The target is a HIRAN domain-containing protein from the Terrabacteria group.

Target sequence: MKQFYTKVVGVTFENRQDYIKGMKIGEKIRLERDKNNPYDKNAIKVINAKGNQIGFISKELASKIAGKMDKGIKFRVAVSDITGSKDSVIGVNLIIRETP

Starting binder sequence: MDIFVVKQDDKLAIVADNDDEGENIVIKFSKETVKKALSMSPEDGAKYLVEEALESEEAKELSSRLTESDFEEIIERTKEALQ

This is the structural model for those sequences.
């Protein structure tokens, strides 16, 4: 089974930095299609375990997997790293596995 | 059960996703333990880390749920992470 890493984009918009501050490596992540996104028809929201959006999947990766998600293919996702510090932009890296 | 082994720089964790709505089971290793595992072959390092993980309090919950194939998957994912 192929797995891969990616960085969550858009982590500085809205209140997302506040949502990210309590997140930990291994936290369960949900991907949610944003089909009505006016900027990207393939857009995929990244939702943390508490149900808050922390960002998006990159445009490049979203273009590769959105169609699979729309066909019912599931992806397992967890936090692989938390980068940065409390006094700087906090980043979130994910590990993703497509499940049959 | 789905097993992730995540390694970023000198951090390593085994993450077990058992498909329920609960939190993942996460076993983190100390920097010293990871450094020791990296000094071995990938196979020996993975076995060492899995043995260390099984002695943790988190592993009591995890080990009651693991099948033989889950143990094999943990070893293989840990080997991949150490390479």
């Amino acid at each position: 089974m192929k797995q891969f890493y990616t960085k969550v984009v858009g982590v500085t918009f809205e209140n997302r930095q506040d949502y990210i501050k309590g997140m930990k490596i291994g936290e369960k992540i949900r991907l949610e299609r944003d089909k009505n996104n006016p900027y990207d028809k393939n857009a995929i929201k990244v939702i943390n375990a508490k149900g808050n959006q922390i960002g998006f999947i990159s445009k490049e990766l979203a273009s590769k997997i959105a169609g699979k998600m729309d066909k019912g293919i599931k992806f397992r996702v967890a936090v692989s790293d938390i980068t940065g510090s409390k006094d700087s932009v906090i980043g979130v890296n994910l590990i993703i596995r497509e499940t049959p | 059960m789905d097993i992730f082994v995540v390694k970023q720089d000198d951090k390593l964790a085994i993450v077990a996703d058992n498909d329920d709505e609960g939190e993942n089971i996460v076993i983190k290793f100390s920097k010293e333990t990871v450094k020791k595992a990296l000094s071995m072959s990938p196979e020996d390092g993975a076995k060492y880390l899995v043995e260390e993980a099984l002695e943790s309090e988190e592993a009591k919950e995890l080990s009651s749920r693991l099948t033989e194939s889950d143990f094999e998957e943990i070893i293989e994912r840990t080997k991949e992470a150490l390479q």

All structures and outcomes here are computed predictions, and none has been tested by experiment.

The first mutant changes the binder's K to R at position 11 and V to A at position 15, both on its second strand. The predicted effect is neutral. R11 keeps lysine's salt bridge with target D81, and A15 still rests on target G26, while binder V6 and A13 pick up packing against target I25. The starting design stays.

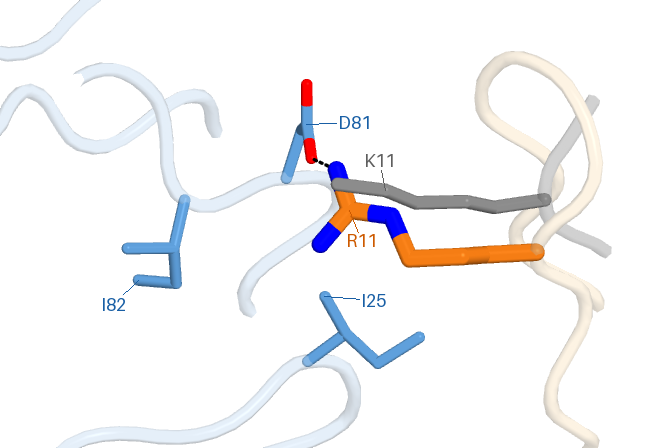
K to R at position 11 near target I25, D81 and I82, with the old side chain gray, the new one orange and target residues blue. Each close-up shows one of several predicted models, with close polar atoms joined by dashes; only those that persist from model to model count as bonds in the text.

On the first strand, D to S at position 2 and V to T at position 6 make no appreciable predicted difference. Serine still touches target R76 but gives up aspartate's salt bridges to R76 and R97, and binder F4 loses its packing on R97. Threonine, shaped much like valine, keeps the contact with target S80 and I95. Neither is kept.

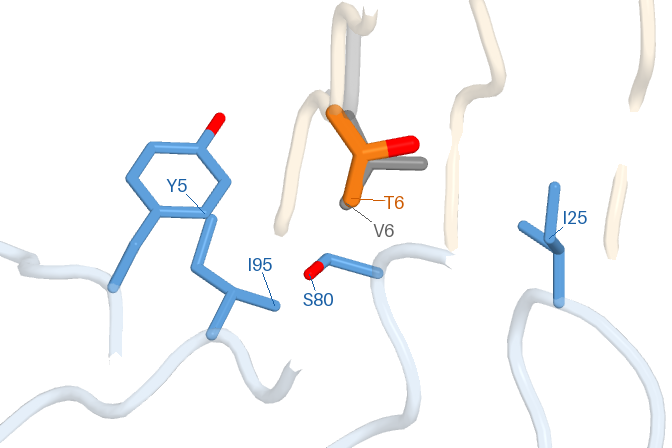
V to T at position 6, with target Y5, I25, S80 and I95.

With F to L at position 4, K to R at position 11 and E to D at position 80, the prediction again holds level. F4, on the first strand, lies across target R76, A78, I95 and R97. Leucine reaches only I95 and R97, and binder I3 loses its backbone hydrogen bond to R97, yet a smaller hydrophobic side chain appears tolerable. R11 still pairs with target D81, and position 80 makes no lasting contact. The starting design remains.

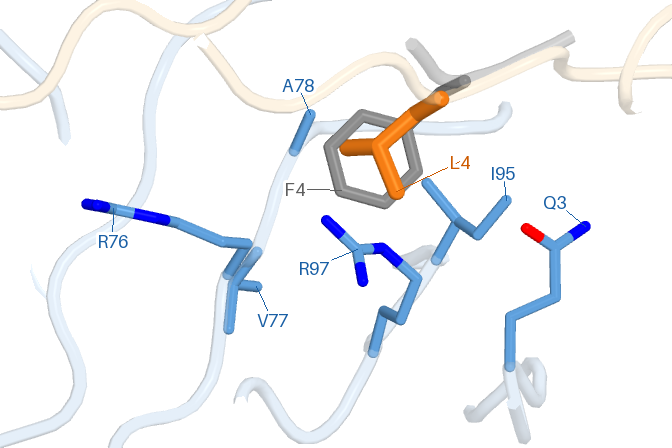
F to L at position 4, with target R76, A78, I95 and R97.

Combining F to D at position 4 with D to Q at position 20 has a strongly negative predicted effect. The binder can no longer be placed reliably, so there are no new contacts to read. Loop residue D20 had made a backbone hydrogen bond with target K28. Putting a charge where a ring covered target A78 and I95 is a plausible cause, though the mutations cannot be separated.

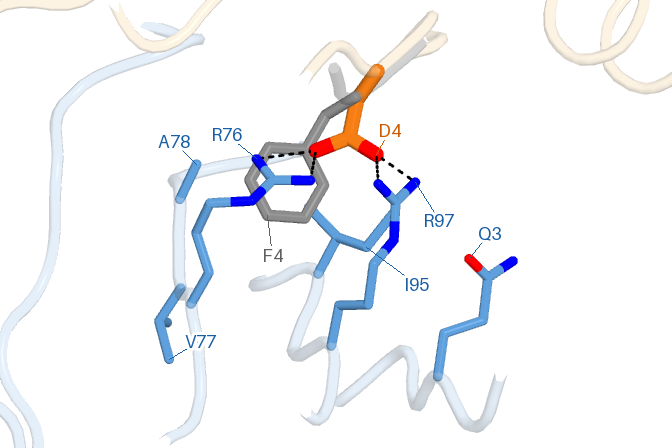
F to D at position 4, with target R76, A78, I95 and R97.

Next come D to E at position 2 and K to R at position 7, on the first strand. Their predicted effect is positive. The longer E2 keeps the salt bridge to target R97, drops the one to R76, and packs on both R76 and T99. Binder D17 gains packing and a backbone hydrogen bond with R76, while R7 loses lysine's faint contact with target Y5. The acids may now be better distributed over the target's arginines. This becomes the best design so far.

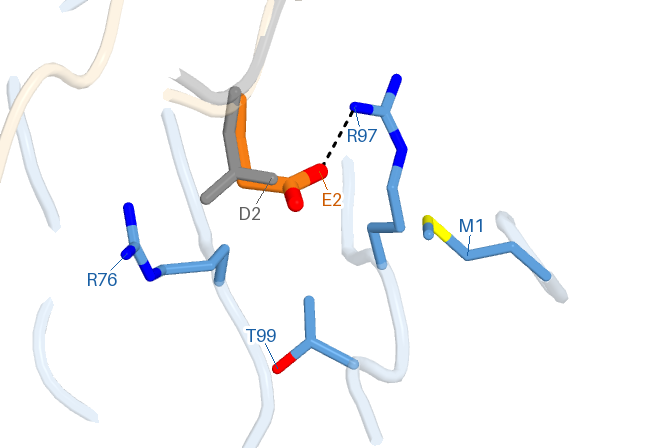
D to E at position 2, with target R76, R97 and T99.

For E to Q at position 21, E to D at position 73 and R to I at position 77, the predicted effect is negative. In the fourth helix, isoleucine removes a positive charge close to target R97, but the shorter D73 loses glutamate's salt bridge to that arginine. Loop residue Q21 only grazes target K28. Binder D17 also loses its hold on target R76, which may outweigh new contacts along the first strand. The mutant is dropped.

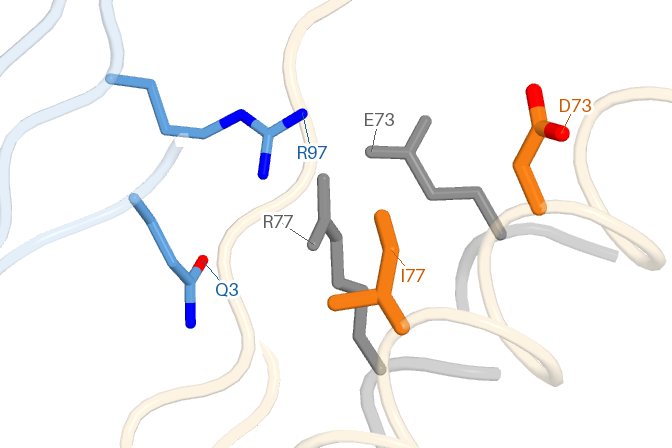
R to I at position 77 and E to D at position 73, with target Q3 and R97.

A positive predicted effect follows from N to D at position 18, G to P at position 22 and K to E at position 47. In the loop after the second strand, D18 and E21 gain backbone hydrogen bonds with target K28, while P22 loses the one glycine made. Proline may stiffen the loop, and added negative charge should suit target K28 and R76. E47, in the second helix, has no stable contact. All three are carried forward in the best design so far.

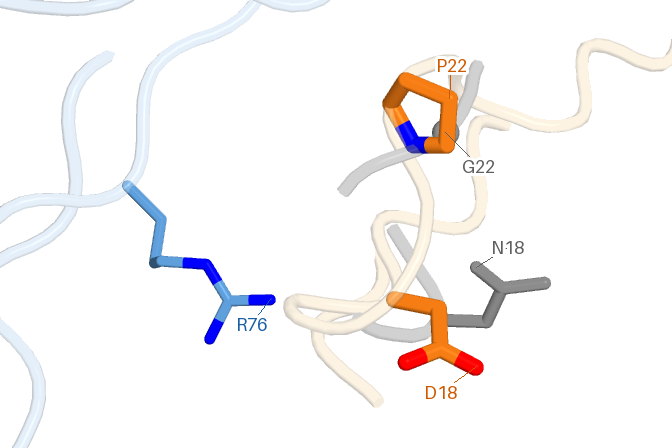
N to D at position 18 and G to P at position 22, with target R76.

When V to I at position 15 joins K to Y at position 28, the predicted effect is positive. I15 keeps valine's contact with target G26 and extends to A78. On the binder's third strand, lysine only brushed target I25, whereas tyrosine packs on K24 and I25 and hydrogen bonds to the I25 backbone. Binder D19 also gains a salt bridge with target R76. Both new side chains seem to cover more surface, and both enter the best design so far.

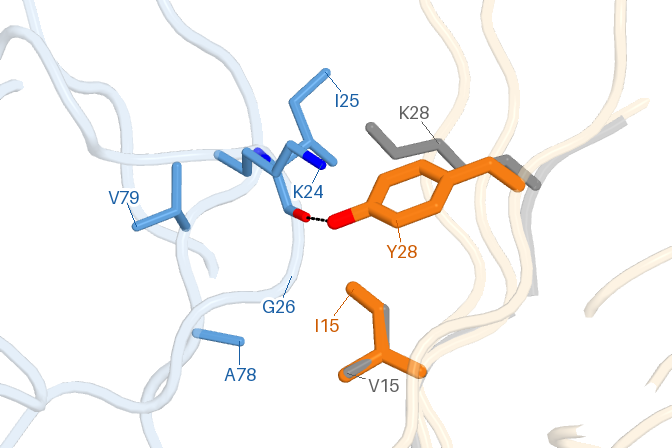
V to I at position 15 and K to Y at position 28, with target K24, I25, G26 and A78.

Changing Q to G at position 8 and D to K at position 18 is negative in its predicted effect. Glycine loses a light touch on target D81 and may loosen the binder's first strand. K18 retains the backbone hydrogen bond with target K28, but brings positive charge toward an already positive patch. Either could be responsible, and neither is kept.

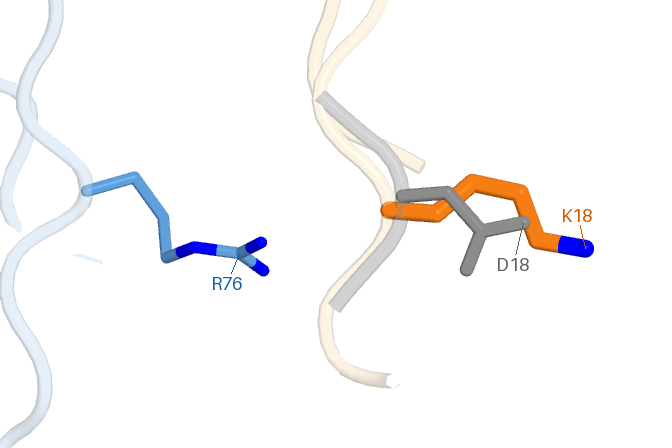
D to K at position 18, with target R76.

Pairing Q to G at position 8 with R to Y at position 77 also gives a negative predicted effect. Tyrosine replaces the like-charge encounter with target R97 by packing and a hydrogen bond. However, binder E73 loses its salt bridge to R97, and G8 no longer touches target D81. Attractive new contacts do not guarantee a better design.

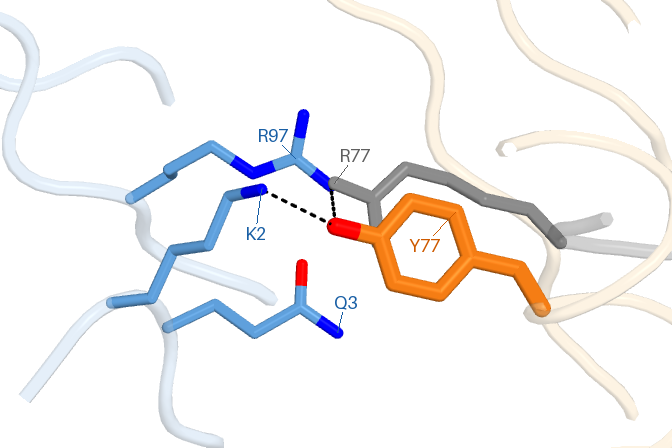
R to Y at position 77, with target K2, Q3 and R97.

The predicted effect of R to Y at position 77 with A to V at position 81 is negligible. Y77 packs on target R97 as the bridge from binder E73 disappears, possibly an even trade. Binder Y28 slips off target K24, and V81, in the fourth helix, makes no lasting contact. The best design so far stands.

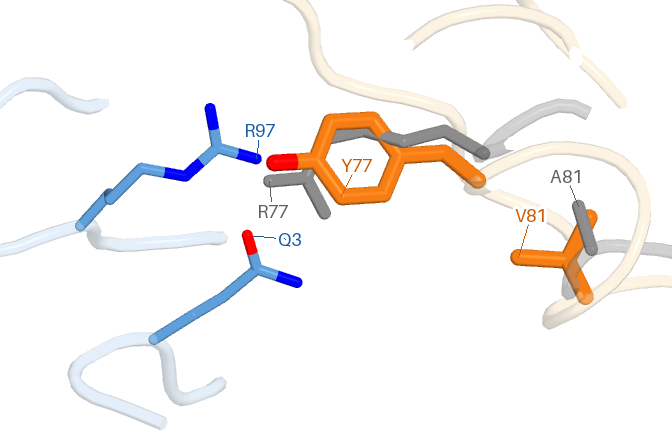
R to Y at position 77 and A to V at position 81, with target Q3 and R97.

T to V at position 33, together with R to Y at position 77, leaves the prediction essentially unchanged. Position 33, in the first helix, stays off the target, and Y77 again packs on target R97 at the expense of binder E73's bridge. Neither is adopted. Since Y77 is tolerated with these partners, suspicion for the earlier decline falls on G8.

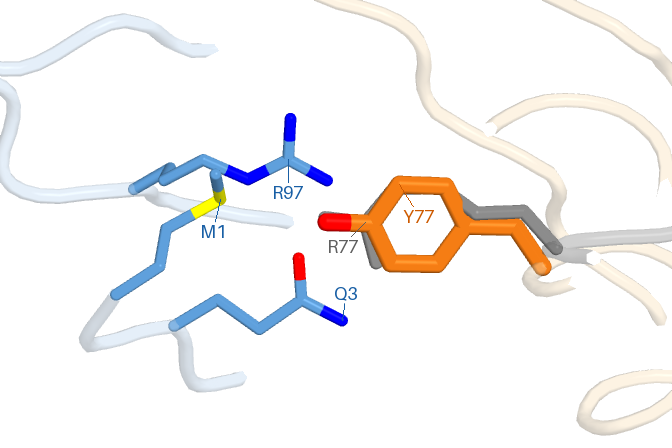
R to Y at position 77, with target M1, Q3 and R97.

K to F at position 11 and R to K at position 77 produce a negative predicted effect. Phenylalanine exchanges the salt bridge with target D81 for packing on I25, while K77 leaves a positive charge beside target R97. The lost bridge is the likelier cause, consistent with arginine being tolerated at position 11. The mutant is set aside.

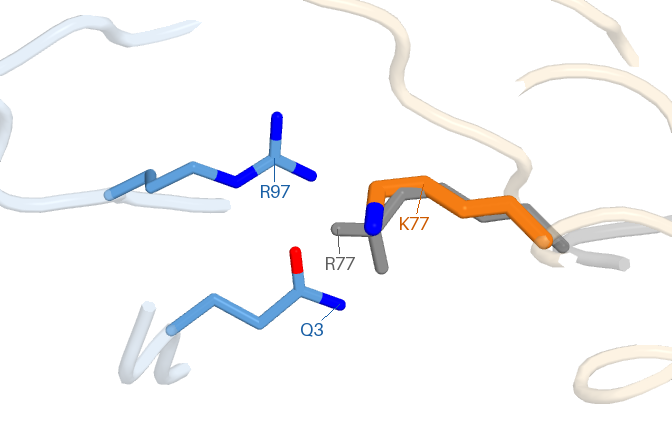
R to K at position 77, with target Q3 and R97.

For Q to G at position 8, R to E at position 65 and R to Y at position 77, the predicted effect is strongly negative. G8 still skims target D81, and Y77 packs on target M1 and R97, with binder E73's bridge lost. Position 65, in the third helix, has no stable contact before or after. The contacts do not explain so large a drop.

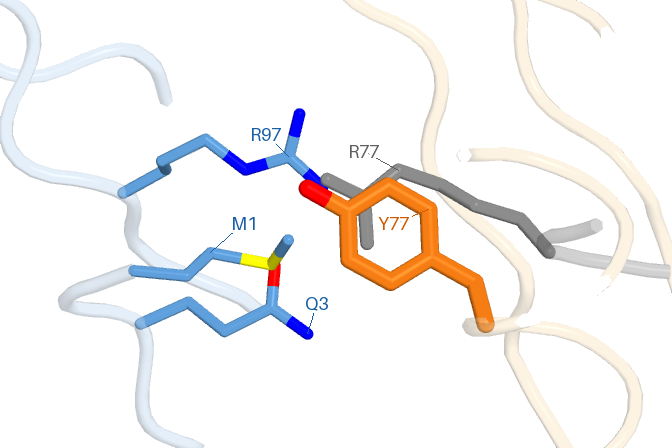
R to Y at position 77, with target M1, Q3 and R97.

A large negative predicted effect accompanies the loop mutations D to E at position 18 and N to L at position 24. E18 loses the backbone hydrogen bond with target K28. L24 still packs on K28, but its nonpolar side chain cannot reproduce asparagine's hydrogen bond to the backbone of target G26. Binder F4 and D19 also lose packing on target A78 and R76, respectively, suggesting that this loop helps seat its neighbors.

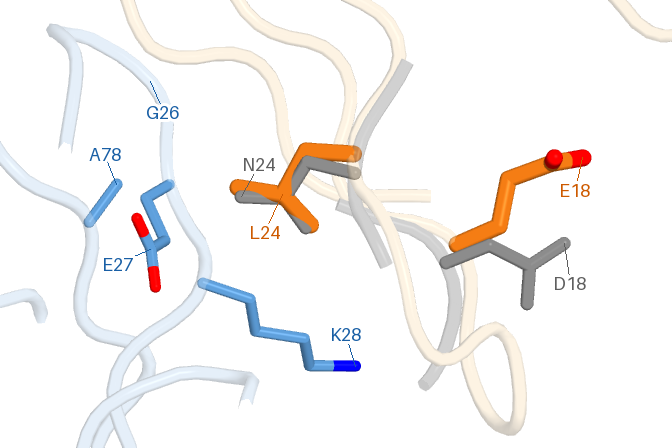
N to L at position 24 and D to E at position 18, with target G26, E27, K28 and A78.

With F to W at position 4 and D to A at position 18, the predicted effect is sharply negative. Tryptophan adds target V77 and I96 to its contacts but leaves A78, while binder E2 loses target T99 and binder E73 its bridge to R97. A18 keeps the backbone hydrogen bond but lacks the charge. An oversized ring, a less acidic loop or both may be to blame.

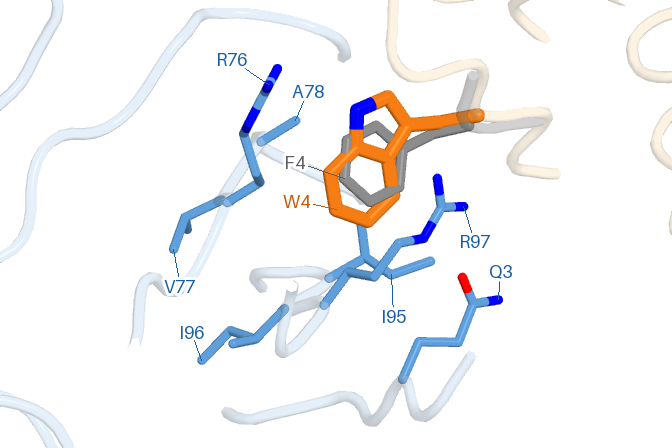
F to W at position 4, with target R76, V77, A78, I95, I96 and R97.

I to Q at position 15 plus D to N at position 18 is also strongly negative in the prediction. Glutamine hydrogen bonds to the backbone of target G26 instead of packing on G26 and A78. Binder N24 and V26 lose their own contacts with G26, N18 loses the bond with target K28, and binder E73's bridge goes. A polar side chain at position 15 may disrupt the close fit around the target's glycine.

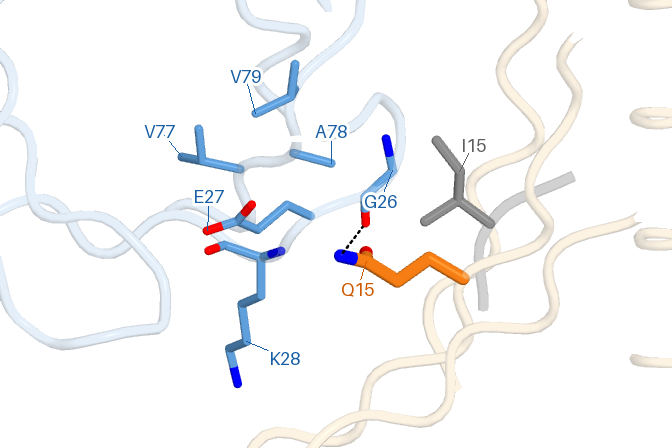
I to Q at position 15, with target G26, K28 and A78.

Together, Q to G at position 8, S to E at position 69 and R to Y at position 77 have a negative predicted effect. G8 loses target D81, and E69, in the fourth helix, makes no lasting contact. Y77 packs on target R97, while binder E73's bridge and Y28's packing on target K24 are lost. Every mutant containing G8 has declined, although it never appears alone.

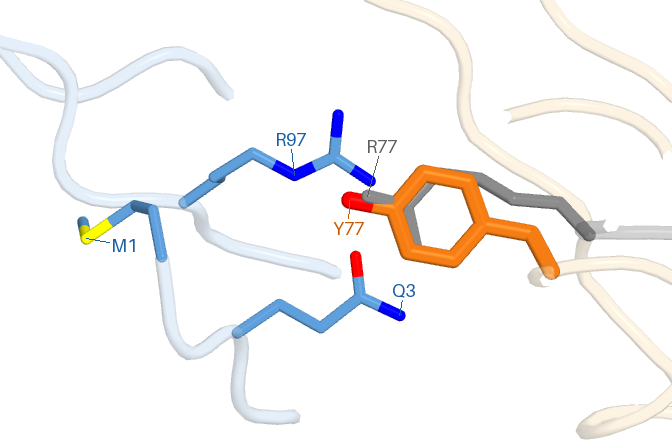
R to Y at position 77, with target M1, Q3 and R97.

The predicted effect of E to D at position 2 with F to Y at position 4 is strongly negative. D2 regains its bridge to target R76 but loses T99. Y4 packs only on target I95 and R97, binder I3 loses its backbone hydrogen bond, and binder I15 and D19 lose packing on target A78 and R76. The added hydroxyl may fit poorly, though leucine lost some of the same contacts without penalty and D2 may contribute.

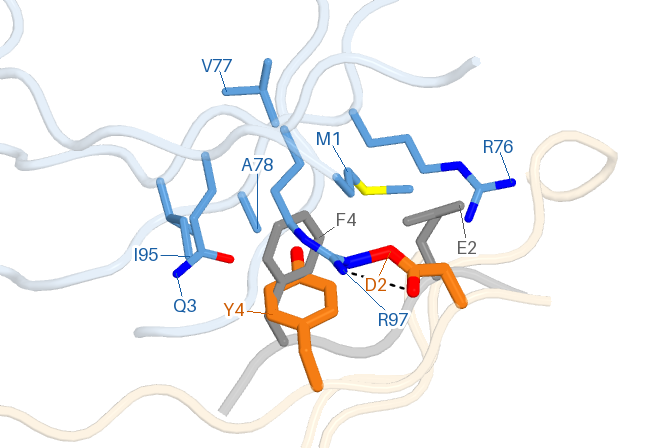
F to Y at position 4 and E to D at position 2, with target R76, A78, I95 and R97.

The best design overall carries E2, R7, I15, D18, P22, Y28 and E47. Its predicted effect relative to the start is strongly positive, and its interface is modelled with confidence.

Final binder sequence: MEIFVVRQDDKLAIIADDDDEPENIVIYFSKETVKKALSMSPEDGAEYLVEEALESEEAKELSSRLTESDFEEIIERTKEALQ

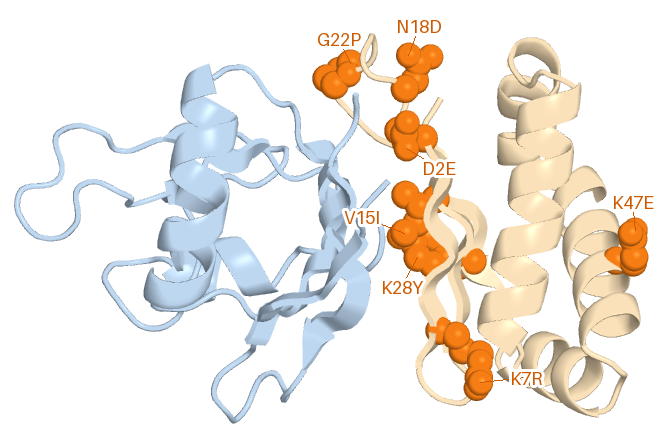
The final complex, with the target pale blue, the binder pale orange and side chains that differ from the start as orange spheres.

The predictions favor a binder with hydrophobic strand residues flanked by complementary charges. Binder F4 covers target R76, A78, I95 and R97, V6 meets S80 and I95, and I15 and V26 lie against G26. Binder Y28 adds packing and a hydrogen bond at target I25, while I3 and N24 supply hydrogen bonds involving the backbone at target R97 and G26. Target K28, R76 and R97 are best met by acids, here binder E2, D17, D18, D19 and E73, and target D81 by lysine or arginine at position 11. Removing the like charge at binder position 77 brings no clear gain.

Because the mutations came in groups, the cautions are inferences. The predictions argue against a charged, hydroxyl-bearing or larger side chain at binder position 4, glycine at 8, loss of the positive charge at 11, glutamine at 15, replacement of aspartate at 18, and loss of the hydrogen-bonding side chain at 24.